Mutational analysis of a minibinder designed against an archaemetzincin

The target is an archaemetzincin family Zn-dependent metalloprotease from unclassified Theionarchaea.

Target sequence: MTSLTCLRPRALKEDNLSLVPVGQVKKELLEILKDYLESLGLHITISDELPLPERGYNKKRNQYVVQPFITLAERLEGHNLLVTAADLYAPGLTFIFGYGPGPNAVISTARLKGSLLKERMIKEAVHELGHIFSLEHCPNHKCVMHFSNVLADTDYKNKEFCPQCQKLWPFQGK

Starting binder sequence (76 residues): DEEKRRVEEMKKELNEMVKEIEKLSPEYAKKAKKFIKLIDKADEDEREIYAEFFKNQFKEFLRYLKRKEKIKEEEQ

The predicted pose of the binder on its target:
Amino acid sequence: MTSLTCLRPRALKEDNLSLVPVGQVKKELLEILKDYLESLGLHITISDELPLPERGYNKKRNQYVVQPFITLAERLEGHNLLVTAADLYAPGLTFIFGYGPGPNAVISTARLKGSLLKERMIKEAVHELGHIFSLEHCPNHKCVMHFSNVLADTDYKNKEFCPQCQKLWPFQGK
Amino acid sequence: DEEKRRVEEMKKELNEMVKEIEKLSPEYAKKAKKFIKLIDKADEDEREIYAEFFKNQFKEFLRYLKRKEKIKEEEQ
């Protein structure tokens, strides 16, 4: 029944994105992300919570390696931004704020805590979504697409794209 | 065992990608070879996950390097 691939709809309009909590994530944070991302021209759906991956917990680090989150997202249709409170790392790194290899991304709130949690979360989300939609790291230190090594880098940059990156962003803001 | 077989198979795929990367950038190929060594240093239960991660990273290297090559050709 290979002809039935046309029965599987092209599931995603380019501007649709699901926010997918993995593990417990405060509903307030998901709503804040939804509101901001919709202002960038995306149509956002908040999905039901998924359990943390069964693989990839490193007990010594008290962290998950990031790849199982991306693998989990690959079971989902379309573009998905996974949000977790679990602390993440990638091979060769001590931690990461997020990872967006496309069509999906994941962000961690574990290291974003404090009075600036919401702003930091927005910046990380927009940064990873930029990668999903083919934007690269930007040399402008104030652009949300600038690379962050530490929270100070995140706090220094804006949550908006610089003018050059804005031209590359494929959606119309509201 | 089956997991070890899958890891070795993925390492073969990664090494094939390194050959393609090397054609575009010897420097990125050197970095990619170092990443493959991290798989062997990982705990046994993490090796497959590391290999999966590096497959994504090598795809990103290739995408970046091919884009850079296209821009260079357009400037000539």

All structures, and all judgments of how a mutation affects binding, are computed rather than measured.

Round 1 introduces E46Q, N56T and Q57E in binder helix 3, which according to the model likely enhance binding. T56 keeps the hydrogen bond to target Q67 and adds packing against target Y99 and P101, plausibly through its methyl group. E57 retains a hydrogen bond to Y99 and now also rests against it. Q46 loses target N58 but still bonds to target Y89, which binder Y50 now engages too. This variant becomes the baseline.

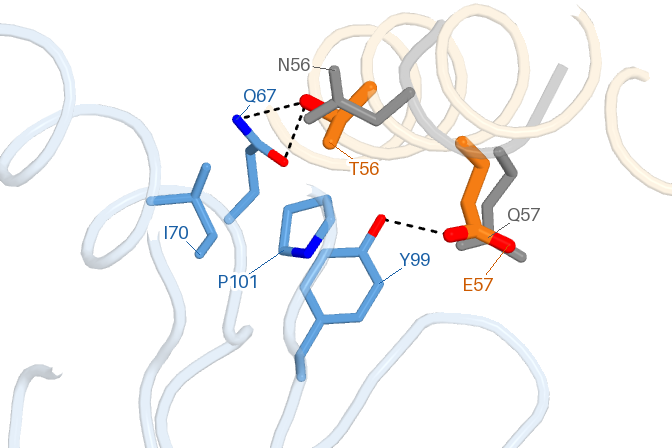
Binder mutations N56T and Q57E beside target Q67, Y99 and P101, with old side chains gray, new ones orange and target residues blue. Dashes in these pictures mark polar contacts in a single prediction; the discussion ignores those that don't recur across predictions.

In round 2, the computed verdict on L38T, F54L and T56N is much weaker binding. Position 38, in binder helix 2, only grazes the target either way. L54 loses the contact phenylalanine makes with target P91, and N56 gives up threonine's hydrogen bond and packing. Either loss could contribute.

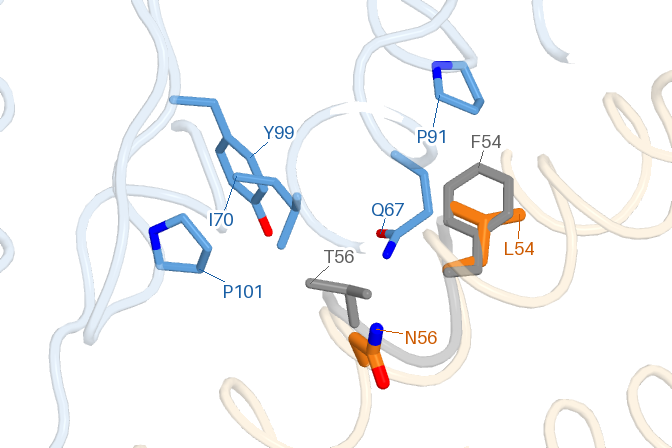
T56N and F54L with target Q67, P91, Y99 and P101.

Placed in the baseline in round 3, E52T, T56L and E57N shift predicted binding unfavorably. Neutral T52 cannot keep the salt bridge to target R55, L56 has no hydroxyl to offer target Q67, and the shorter N57 scarcely reaches target Y99.

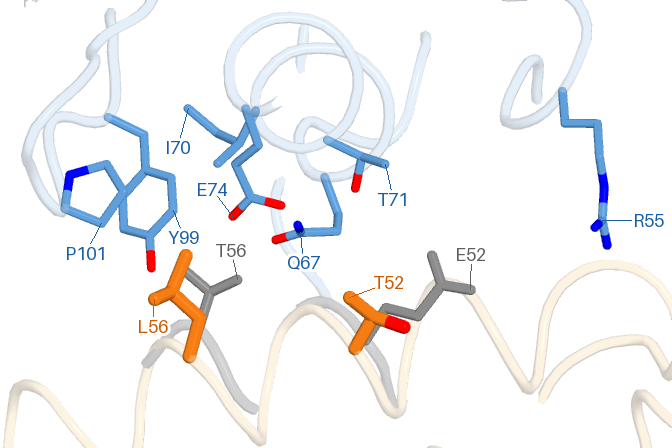
T56L and E52T with target R55, Q67, Y99 and P101.

The round 4 variant, I49K with R67N and K68N, is predicted to bind far worse than the baseline. The model cannot place it reliably, so its contacts are unknown. Binder I49 lies against target R55, V65 and P68, where lysine would presumably put a positive charge beside an arginine and nonpolar side chains. The hydrogen bond from binder R67 to the backbone of target S134 is also at stake.

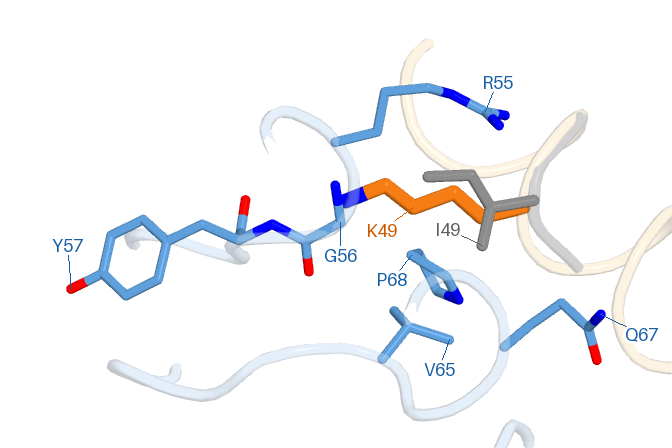
I49K, laid onto the baseline pose, with target R55, V65 and P68.

In round 5, the model suggests that E48Y, F53G and E57S greatly diminish binding. Binder F53 nestles among target V66, Q67, A90, P91 and Y99. Glycine removes that packing and is also a poor helix former. S57 loses the hydrogen bond to Y99, position 48 stays peripheral, and the binder shifts on the target.

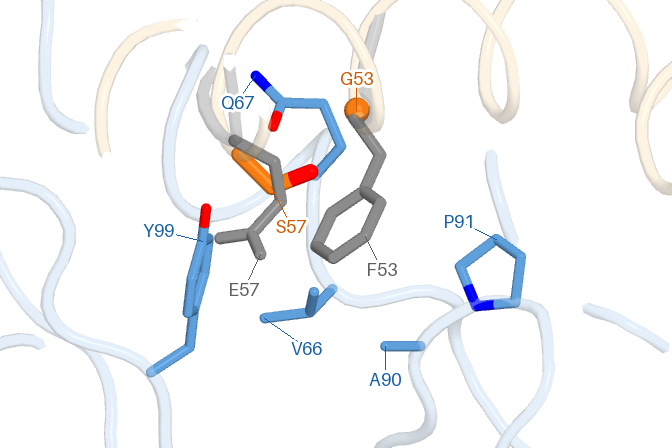
F53G and E57S with target V66, Q67, A90, P91 and Y99.

For D43W, T56S and K68H in round 6, the prediction is sharply worsened binding. W43, in a binder loop, forfeits the salt bridge to target K60, while H68 loses only a marginal contact. S56 keeps a hydroxyl yet makes no lasting contact, suggesting that threonine's methyl group helps seat this side chain.

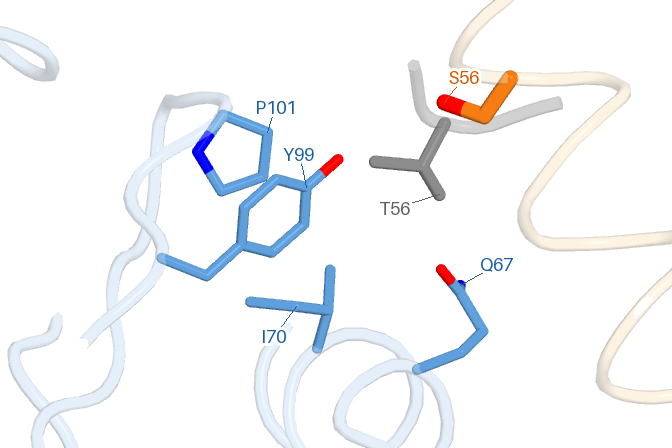
T56S with target Q67, I70, Y99 and P101.

In round 7, D43S, I49F and E52V leave predicted binding about where it was. The larger F49 extends its reach to target G56 and Q67. S43 and V52 lose the salt bridges to target K60 and R55, although binder E3 picks up R55, and binder T56 loses its hydrogen bond. Gains and losses may cancel, and the baseline is retained.

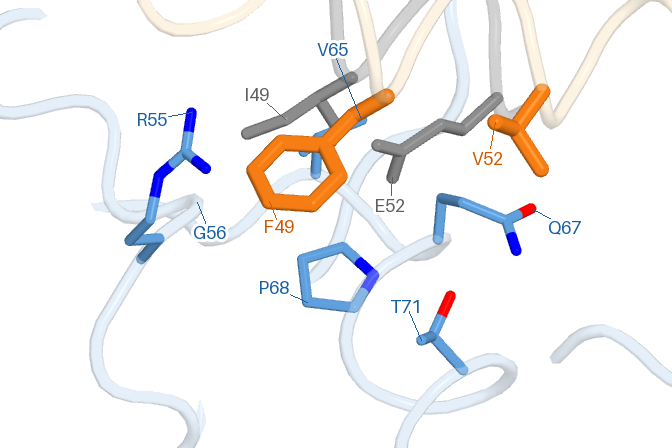
I49F and E52V with target R55, G56, V65, Q67 and P68.

Round 8 compares Y50F, T56H and E57W with the baseline, and modelled binding is far worse. F50 preserves ring packing but lacks the hydroxyl that bonds to target Y89. H56 finds a hydrogen bond to target E74 but leaves target Y99 and P101, and the bulky W57 hardly meets Y99.

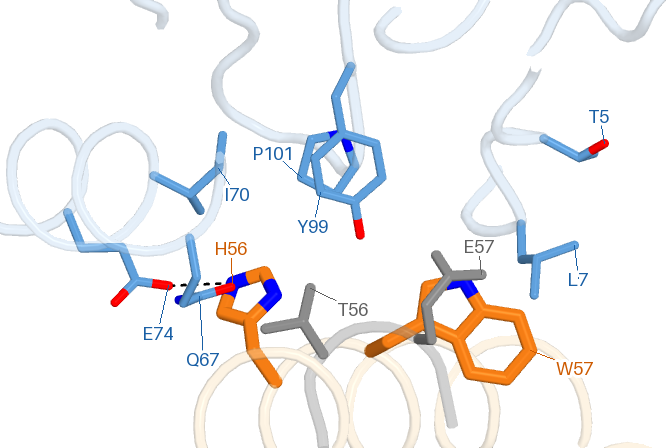
T56H and E57W with target Q67, E74, Y99 and P101.

By the model's account, L38N, Q46E and I49F in round 9 likely weaken binding severely. E46 regains target N58 and F49 adds target G56, while N38 loses a faint contact. Elsewhere, the salt bridges of binder D43 and E52 and the hydrogen bond of binder Y50 disappear, which may outweigh the local gains.

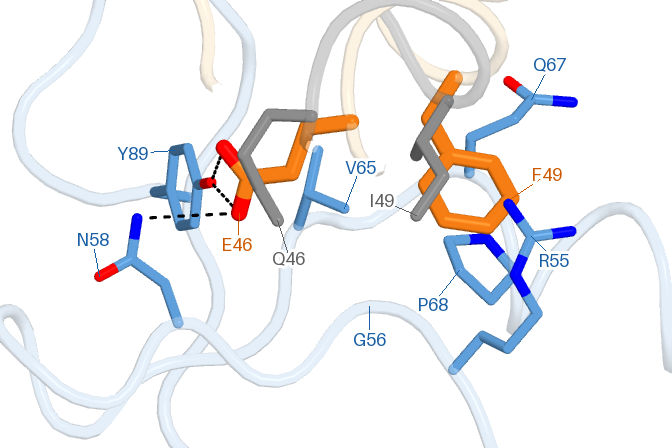
I49F and Q46E with target R55, G56, N58, V65 and Y89.

In round 10, the computed verdict on I49E, E52H and T56F is much poorer binding. E49 takes over the salt bridge to target R55 from position 52 but loses target V65. F56 keeps only target P101. The new charge pair apparently cannot make up for the lost packing and hydrogen bond.

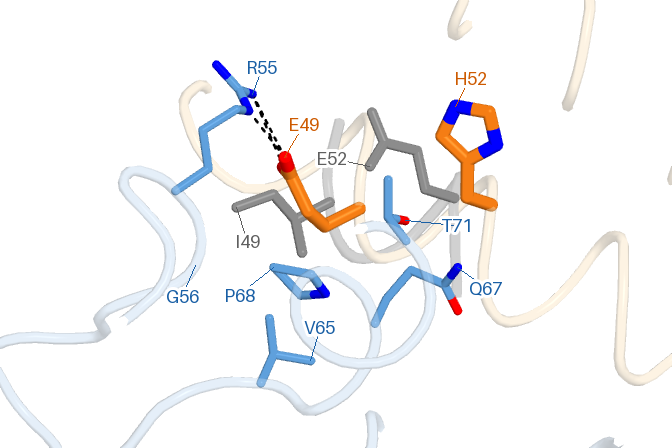
I49E and E52H with target R55, V65, Q67 and P68.

Introduced in round 11, D43P, I49A and Y64E lower predicted binding. P43 cannot pair with target K60, and the small A49 reaches only target P68. Binder Y64 rests against target E136, so glutamate there brings like charges together, probably at a cost.

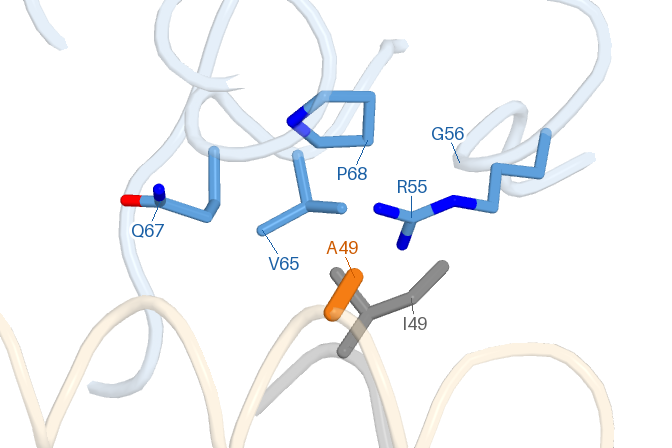
I49A with target R55, V65 and P68.

The round 12 variant, Y50A with E57V and R67H, is computed to bind worse than the baseline. A50 still touches target P91 but loses both packing and hydrogen bonding with target Y89. V57 cannot hydrogen-bond to target Y99, and H67 loses the bond to the backbone of target S134.

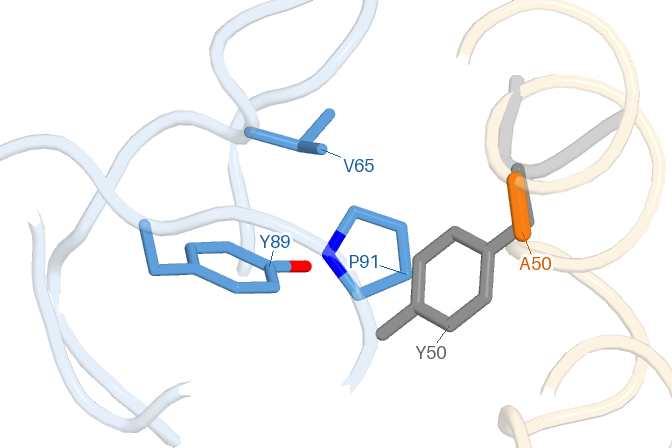
Y50A with target V65, Y89 and P91.

In round 13, the model indicates that I49L, E60R and F61V likely enhance binding. L49 keeps target R55, V65 and P68, R60 keeps target P101, and position 61 has no stable contact before or after, so the mutated residues' contacts do not explain the gain. It may be indirect, since binder Y50 now meets target V65 and binder R63 bonds to the P101 backbone. All three mutations enter the baseline.

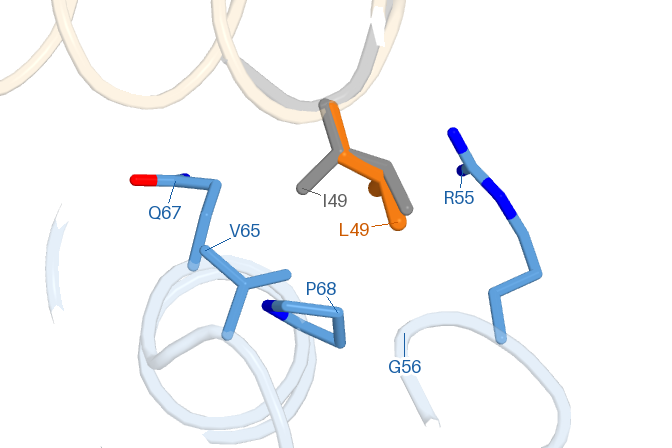
I49L with target R55, V65 and P68.

For Q46E, E52K and Y64F in round 14, predicted binding holds roughly steady. Q46 only brushes the target in this baseline, whereas E46 bonds to target N58 and Y89. K52 loses the salt bridge to target R55, but binder E3 and E48 each form one, perhaps compensating. F64 stays against target E136, and binder D43 releases target K60. These mutations are not carried forward.

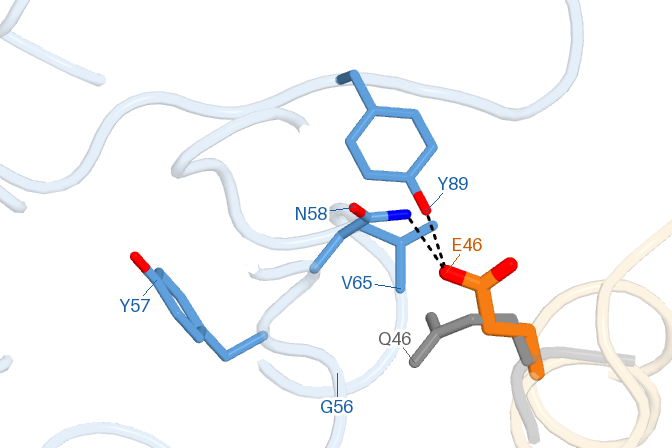
Q46E with target N58, V65 and Y89.

Placed in the baseline in round 15, E2K, Q46E and L49F reduce predicted binding greatly. Position 2, in binder helix 1, remains off the interface. E46 and F49 gain contacts, but binder D43, Y50 and E52 lose the same polar interactions as in round 9. Each of E46 and F49 also appears in a neutral variant, so the pair may be poorly compatible, though it is never tested alone.

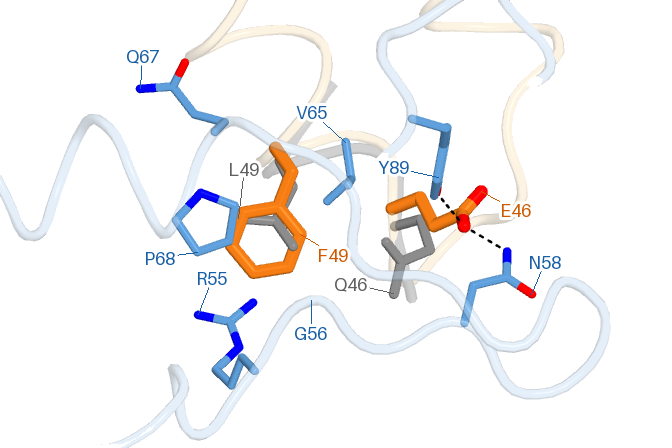
L49F and Q46E with target R55, G56, N58, V65 and Y89.

Round 16 compares D43P, F54Y and T56L with the baseline, and computed binding is far worse. Y54 maintains contact with target P91, but L56 again loses target Q67 and Y99. The salt bridges to target K60 and R55 also go, and new hydrogen bonds from binder Q46 seem insufficient to compensate.

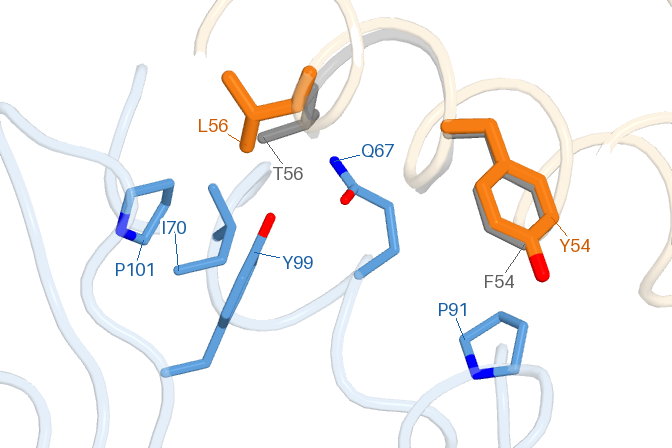
T56L and F54Y with target Q67, P91, Y99 and P101.

The best design is the round 13 variant, carrying E46Q, I49L, N56T, Q57E, E60R and F61V. Its interface is modelled with confidence, and it is predicted to bind far better than the starting design.

Final binder sequence: DEEKRRVEEMKKELNEMVKEIEKLSPEYAKKAKKFIKLIDKADEDQRELYAEFFKTEFKRVLRYLKRKEKIKEEEQ

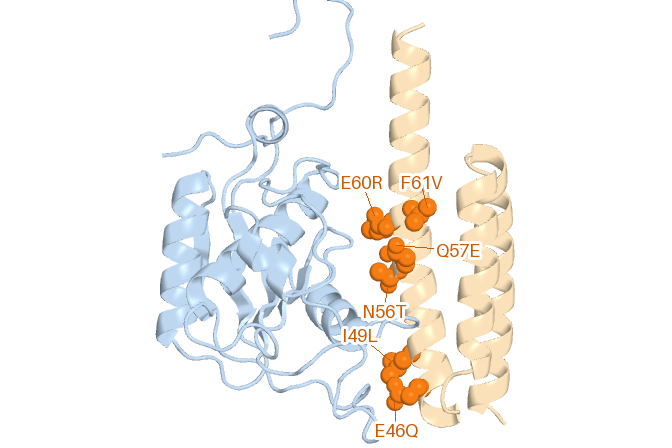
The final complex, with the target pale blue, the binder pale orange and side chains that differ from the start as orange spheres.

Because mutations are always grouped, preferences at single positions are inferences. The predictions favor an interface carried by binder helix 3, with aromatic Y50, F53 and F54 gathered around target P91 and the Y50 hydroxyl bonded to target Y89. They favor threonine at binder position 56, which combines a hydrogen bond to target Q67 with packing against Y99 and P101, and glutamate at 57 to bond with Y99. Every variant replacing T56 or E57 fares worse. Binder position 49 suits leucine or isoleucine against target V65 and P68, with phenylalanine tolerated in only one combination. Farther along, binder R60 and R63 meet target P101, and an aromatic ring at 64 lies against target E136.

The salt bridges from binder D43 and E52 to target K60 and R55 appear more dispensable, since some variants lose both without a predicted penalty. The predictions disfavor variants with a charged or very small residue at binder position 49, no ring at 50, 53 or 54, an acid at 64, or E46 together with F49.